Engineer: Which surface of the target, a bacterial plasmid stabilization system protein, does this 91-residue minibinder cover?

Target sequence: MLPLSLSRAAVRFLDTLPPRQFRQVARRIIMLMADPRPADAERLRGYEYSRVTVGEYRVIFDIRDDVLCVVAIGERNDDEVYRRLMRR

Starting binder: YDEIDFDDEDLNSKEFAERLFKRARRYLEEYSKNGDEDEEDNLIEEAEDFYELLEFFHKNGMLTKSERRKYSRIIDEAFFRVVKKALKRKQ

Co-folded model of the target and the binder:
């Protein structure tokens, strides 16, 4: 099970979620800590990030130095979160 | 004030676990007190989800035995209230 690093932006998004959605996304993050390369993860071509979909949300993460780094969480259809990460 | 200072530090595994179960406690307590009949099935599902997460955290060394017992008791109490309300309706 990998240790977790959860970005400030991801924490802020989690804090906006209603209780059921918060649990759903939090559970997915915990499962990523145990299985960091799940079959449904999509690696972002040209970038070091991967993503998984959780209901209406996406969790964007990377594995660095054996740490699961959750860099952002956003709504599944919110391309702005995705574009900001891709525009460094 | 109850806001946490988020200067630039990321949350680690322990801080995430604490945040998760503090919110879970508040949520279950509010549902068990304020839920109506239609919300009882939701509460059962959510309690089962929290038991699963609690066991997962404990198996992976994220909680002490004492912490596991504490959070398990909170979930048990909320679940017991739902069962008690359901039994009263059958009478």
């Amino acid at each position: 099970m990998l240790p977790l690093s959860l970005s400030r932006a991801a924490v802020r998004f989690l804090d906006t979620l209603p209780p059921r959605q918060f649990r759903q996304v939090a559970r997915r993050i915990i499962m990523l800590m145990a299985d960091p390369r799940p079959a449904d993860a999509e690696r972002l071509r040209g970038y070091e990030y991967s993503r998984v979909t959780v209901g209406e949300y996406r969790v964007i993460f990377d594995i660095r130095d054996d740490v699961l780094c959750v860099v952002a969480i956003g709504e599944r259809n919110d391309d702005e979160v995705y574009r900001r990460l891709m525009r460094r | 004030y109850d806001e946490i200072d988020f200067d630039d530090e990321d949350l680690n595994s322990k801080e995430f676990a604490e945040r998760l179960f503090k919110r879970a406690r508040r949520y279950l307590e509010e549902y068990s007190k304020n839920g109506d009949e239609d919300e009882e099935d939701n509460l059962i599902e959510e309690a089962e989800d929290f038991y699963e997460l609690l066991e997962f955290f404990h198996k992976n060394g994220m909680l002490t035995k004492s912490e596991r017992r504490k959070y398990s008791r909170i979930i048990d109490e909320a679940f017991f209230r739902v069962v008690k309300k359901a039994l009263k309706r059958k009478q």

Analyst: It covers a strand near the target's N-terminus and the neighbouring helices. There the target presents hydrophobic side chains, including Leu4, Leu6, Val11, Phe22 and Ile30, alongside charged Arg8, Asp15, Arg23 and Arg27. Every structure and binding outcome we discuss is a computed prediction, not a measurement.

Engineer: Each candidate mutates the incumbent, our best binder so far. Does Phe16Met bring about stronger binding than the starting design's?

Analyst: No, predicted binding weakens. In the binder's first helix, Phe16 nestles among target Leu4, Leu6, Ala26, Ile29 and Ile30. With methionine, the binder cannot be placed reliably. A flexible chain probably fills this hydrophobic patch less well than a broad, rigid ring. The starting design stays.

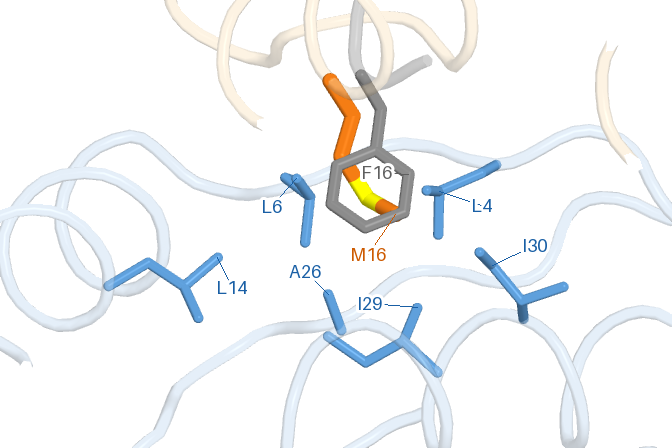
Phe16Met, with the old side chain gray, the new one orange, and target Leu4, Leu6, Leu14, Ala26, Ile29 and Ile30 blue. Throughout, dashed lines are the polar contacts of just the one model drawn; the text counts only contacts that most of the models share.

Engineer: How would you tag Glu52Asp with Phe57Lys: better, worse or tie?

Analyst: Worse, by prediction, so neither is kept. In the second helix, binder Glu52 forms a salt bridge with target Arg27, and binder Phe57 rests against target Ile30. The candidate has no dependable bound structure. Shortening the acid or putting charge against isoleucine could each be responsible.

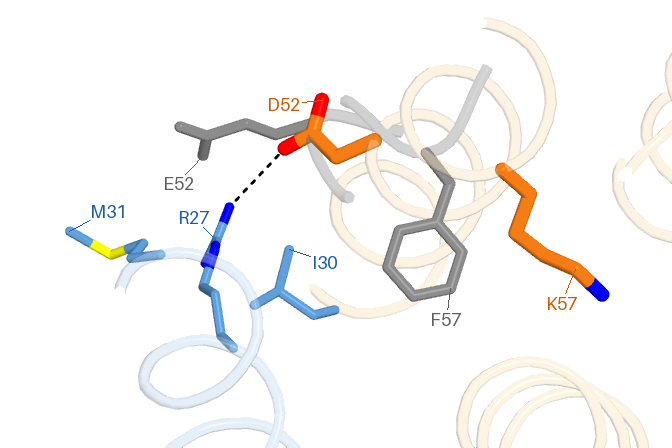
Glu52Asp and Phe57Lys beside target Arg27, Ile30 and Met31.

Engineer: If the incumbent acquires Arg19Tyr, Tyr27Arg and Phe56Leu, which way does binding move?

Analyst: Upward, the prediction says, and all three carry forward. In the first helix, binder Arg19 touches target Val11 and pairs with Asp15. Tyrosine keeps both partners, trading the salt bridge for a hydrogen bond, and also reaches target Phe22. A ring with a polar tip plausibly suits this mixed surface, though credit cannot be divided among the mutations. Binder Arg27 still meets target Pro19, while binder Leu56 keeps target Ile30 but loses Met1. Target Arg8 switches its salt bridge from binder Asp8 to Glu9.

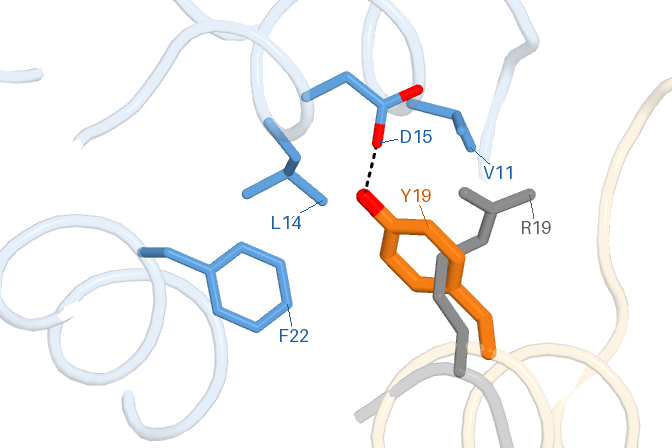
Arg19Tyr with target Val11, Leu14, Asp15 and Phe22.

Engineer: True or false: Asp10Leu, Ser13Thr and Arg23Ala together strengthen binding.

Analyst: False; predicted binding gets far weaker, and the set is dropped. The binder's loop residue Asp10 lies along target Leu6 and Ser7 and hydrogen-bonds to the backbone of target Arg8. Binder Ser13 bonds to the target backbone at Leu4. Binder Arg23 does so at Leu14 and Leu17, besides engaging target Asp15 and Phe22. No trustworthy complex emerges after mutation. Leucine and alanine side chains cannot make those polar links, a likely but unisolated cause.

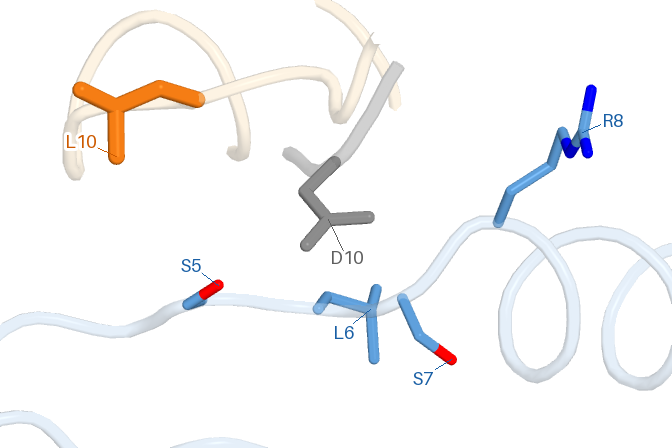
Asp10Leu, overlaid on the earlier design's pose, with target Ser5, Leu6, Ser7 and Arg8.

Engineer: Do Asp49Tyr and Phe50Gln render the binder less effective?

Analyst: No; it is predicted to be about equally effective, so the incumbent stays. In the second helix, binder Tyr49 gives up aspartate's salt bridge to target Arg23 but leans on that residue and Arg27. Binder Gln50 loses phenylalanine's contact with target Phe22 and Arg23. Binder Glu9 also loses its salt bridge, while binder Glu45 gains one to target Arg23. Gains and losses may cancel.

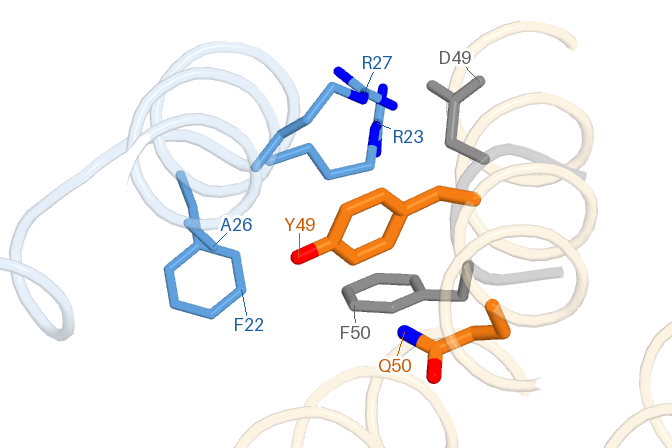
Asp49Tyr and Phe50Gln near target Phe22, Arg23, Ala26 and Arg27.

Engineer: In your opinion, does Asp5Glu push affinity up or down?

Analyst: Neither direction, it seems from the prediction. Neither acid holds a lasting target contact from this spot in the binder's opening loop, so the extra length probably matters little. Aspartate stays.

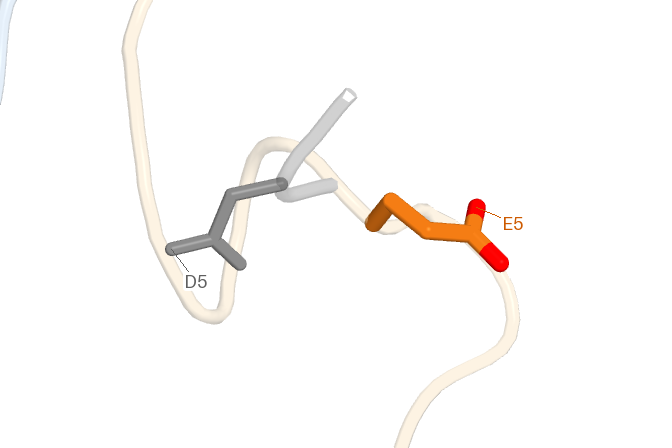
Asp5Glu, with the old binder overlaid on the new pose and no target residue close enough to draw.

Engineer: Does Glu9Gln give stronger binding than the incumbent's?

Analyst: No; computed binding roughly matches it, and glutamate stays. Binder Glu9, in the same loop, forms a salt bridge with target Arg8, whereas neutral glutamine has no consistent partner. That charge pair apparently contributes little.

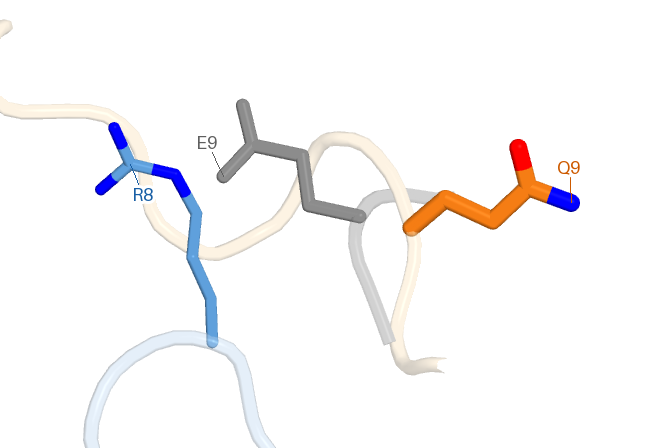
Glu9Gln beside target Arg8.

Engineer: Tag the candidate carrying Ile4Asp and Ser13Thr: better, worse or tie.

Analyst: Better, as modelled, and it becomes the incumbent. Binder position 4, in the loop, has no persistent contact before or after. At the start of the first helix, Thr13 preserves serine's hydrogen bond to the backbone of target Leu4 and adds contact with target Met33. Its extra methyl group is a plausible contributor, though the mutations arrive together. This also suggests that Ser13Thr is not the main problem in the earlier triple.

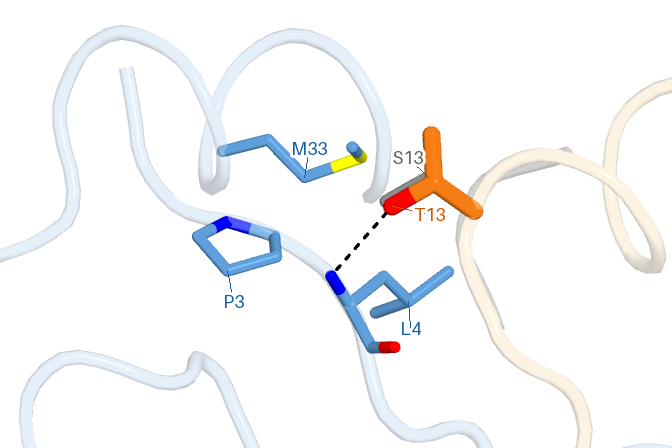
Ser13Thr with target Pro3, Leu4 and Met33.

Engineer: Suppose the incumbent takes on Leu20Lys, Glu46His and Glu52Arg. Where does binding go?

Analyst: Sharply downward, according to the prediction, so all are discarded. Binder Leu20 sits against target Phe22, binder Glu46 against target Arg23, and binder Glu52 pairs with target Arg27. The candidate finds no convincing placement. Removing acids and adding positive charge opposite arginines probably causes repulsion, and lysine may be costly to bury, but the individual effects are unresolved.

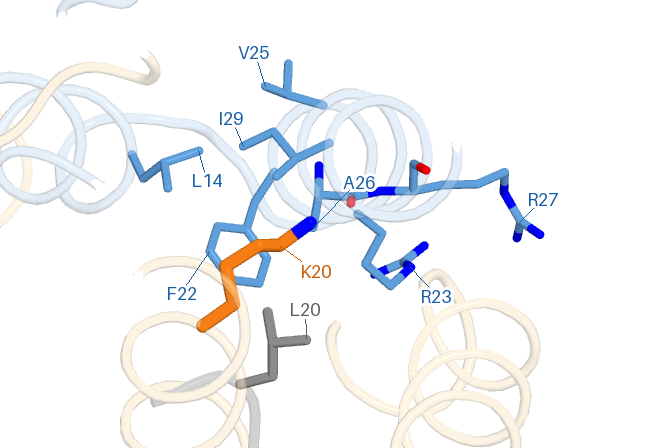
Leu20Lys, overlaid on the earlier design's pose, with target residues including Phe22, Arg23, Ala26 and Arg27.

Engineer: Does Leu20Val make the binder less effective?

Analyst: No, more effective in the prediction, and valine is adopted. Where leucine presses on target Phe22 from the first helix, valine only grazes Phe22 and Ala26. Meanwhile, binder Phe50 gains contact with target Arg23. A smaller hydrophobic residue may let its neighbours settle more comfortably against the target.

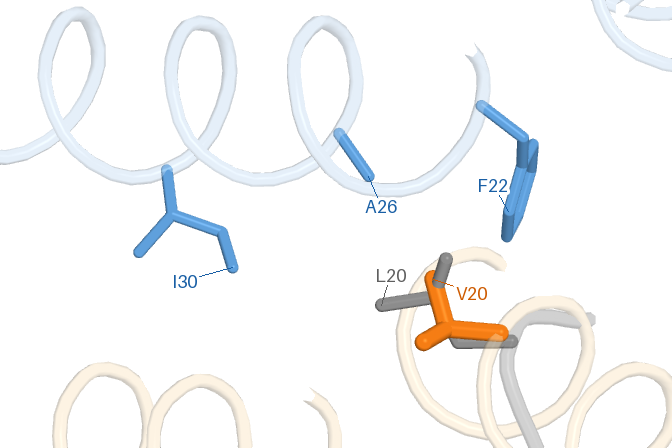
Leu20Val near target Phe22, Ala26 and Ile30.

Engineer: True or false: Leu11Val strengthens binding.

Analyst: False; modelled binding gets weaker, so leucine remains. This binder loop residue makes a main-chain hydrogen bond with target Leu6 and nestles against both Leu6 and Val11 of the target. Valine keeps the bond but loses the packing with Leu6, perhaps through shorter reach. A new contact between binder Leu53 and target Arg23 apparently does not compensate.

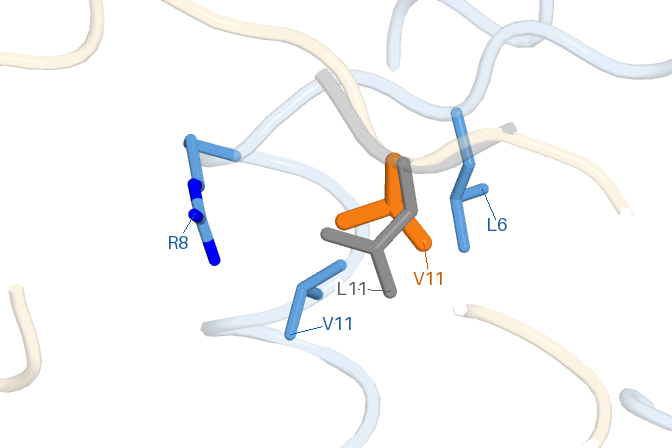
Leu11Val with target Leu6, Arg8 and Val11.

Engineer: Does Leu53Val leave the binder less effective?

Analyst: Yes, it is expected to bind less well and is not kept. From the second helix, binder Leu53 lies against target Arg27 and Ile30, which valine scarcely reaches. Binder Phe16, Val20 and Asn60 gain contacts, seemingly without making up the difference. Leucine's length probably matters here, as may its greater preference for helices.

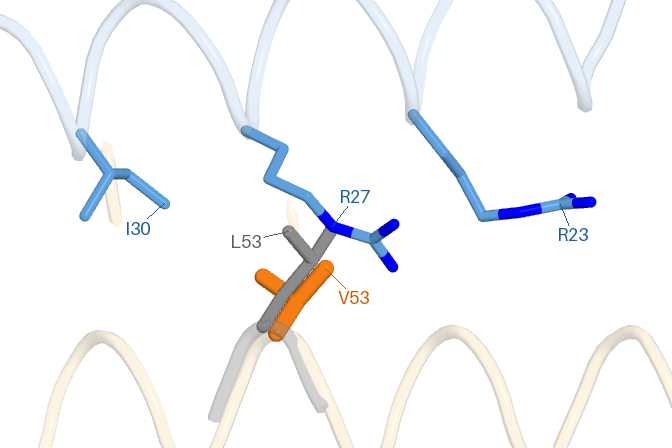
Leu53Val near target Arg23, Arg27 and Ile30.

Engineer: What is your view of Arg73Gln with Phe79Tyr: affinity up or down?

Analyst: Neither; predicted affinity is about level. Both positions belong to the binder's third helix and lack sustained target contact before and after, which fits the flat result. The incumbent is unchanged.

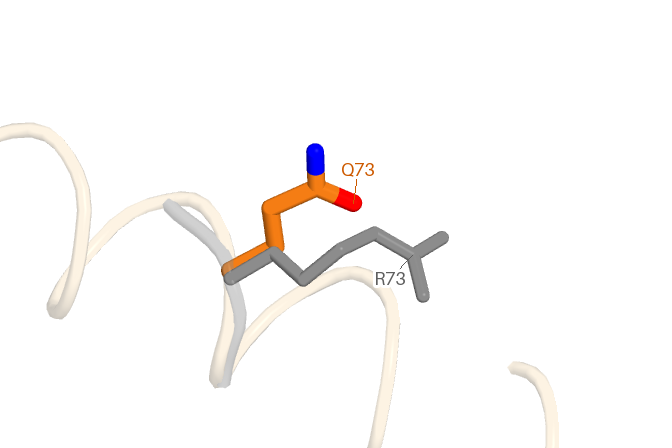
Arg73Gln, with no target residue near enough to show.

Engineer: Does Arg23Glu bring about stronger binding?

Analyst: No, computed binding weakens, and arginine stays. From the first helix, binder Arg23 donates hydrogen bonds to the backbone of target Leu14 and Leu17. Glutamate cannot, and it brings negative charge close to target Asp15. Contact with target Phe22 survives, and binder Leu56 gains contact with target Ile30, so the polar mismatch is the likely cause.

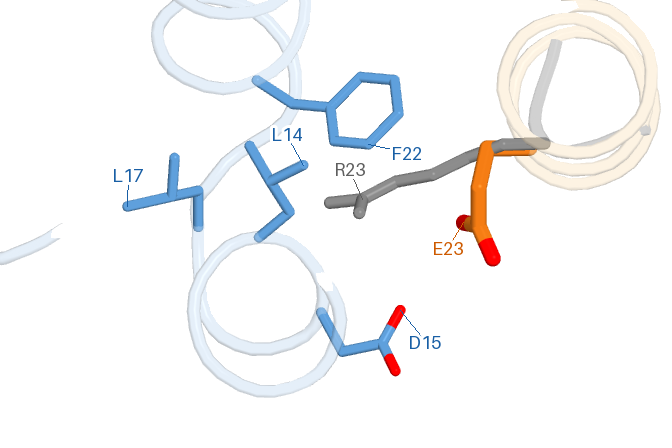
Arg23Glu with target Leu14, Asp15, Leu17 and Phe22.

Engineer: Better, worse or tie for Leu43Tyr?

Analyst: Better, by prediction, and it joins the incumbent. Neither leucine nor tyrosine steadily touches the target from this position in the binder's second helix, so the contacts do not explain the gain.

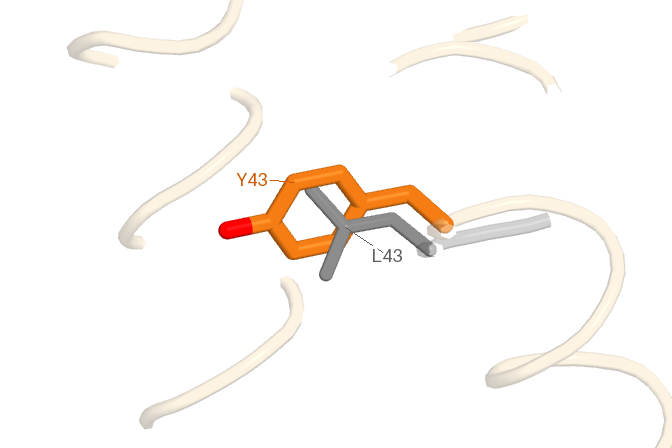
Leu43Tyr, with no target residue within drawing range.

Engineer: If the incumbent acquires Asn12Pro and Glu55Lys, which direction does binding take?

Analyst: Downward, as modelled, so both are dropped. Binder position 12, just before the first helix, only brushes target Leu4 with either residue, and position 55 in the second helix has no regular target partner. The contacts offer no explanation. Proline might constrain the loop, or added positive charge might suit this arginine-rich target poorly.

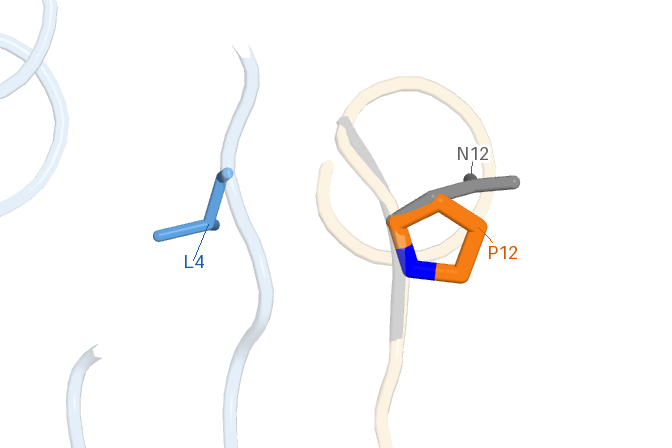
Asn12Pro beside target Leu4.

Engineer: True or false: Leu11Val strengthens binding when made on the present incumbent.

Analyst: False; predicted binding again weakens, and leucine stays. This time valine retains the backbone bond and touches both target Leu6 and Val11, so lost packing on Leu6 cannot explain both results. Elsewhere, binder Asp10 loses target Ser7 and binder Leu53 loses target Ile30. Valine's shorter shape, branched near the backbone, may subtly alter how the binder sits.

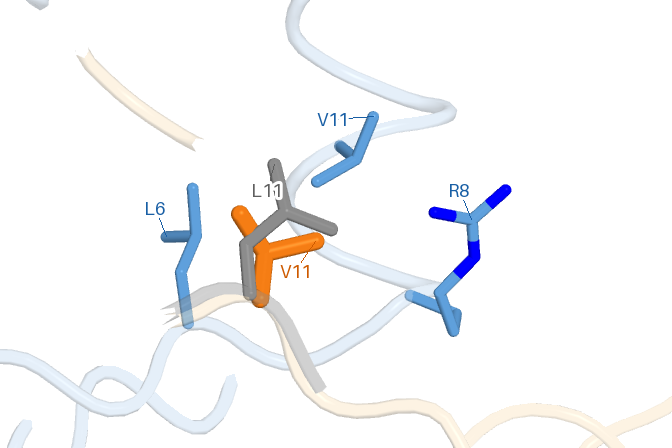
Leu11Val on the present incumbent, with target Leu6, Arg8 and Val11.

Engineer: Which design is best overall?

Analyst: The one carrying Ile4Asp, Ser13Thr, Arg19Tyr, Leu20Val, Tyr27Arg, Leu43Tyr and Phe56Leu. It is predicted to bind far better than the start, with a confidently modelled interface.

Final binder: YDEDDFDDEDLNTKEFAEYVFKRARRRLEEYSKNGDEDEEDNYIEEAEDFYELLELFHKNGMLTKSERRKYSRIIDEAFFRVVKKALKRKQ

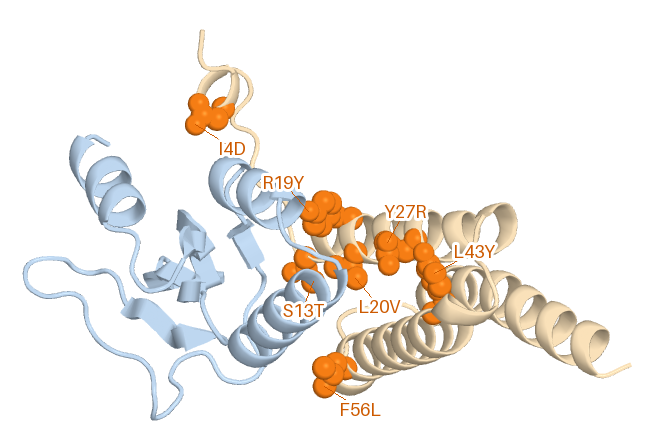
The whole final complex, with the target pale blue, the binder pale orange and side chains that differ from the start as orange spheres.

Engineer: What does this target want from a binder?

Analyst: Along the target's strand, the predictions favor hydrogen bonds backed by hydrophobic packing, supplied by binder Asp10, Leu11 and Thr13. At the centre they favor carefully sized nonpolar residues on the binder: aromatic Phe16, compact Val20 and longer Leu53, with Phe57 and Met62 helping cover target Ile30.

Around target Asp15 and Phe22, they favor side chains that both pack and donate hydrogen bonds, as binder Tyr19 and Arg23 do. Opposite target Arg20, Arg23 and Arg27, the favored design presents acidic Glu45, Glu46, Asp49 and Glu52, although Asp49 appears replaceable. Binder Tyr43 is favored too, for unclear reasons.

The predictions argue against methionine at binder position 16, valine at 11 or 53, and glutamate at 23. Less directly, since the evidence comes from combined mutations, they discourage stripping polar groups that bond to the target's backbone, or placing positive charge against its hydrophobic patch and neighbouring arginines.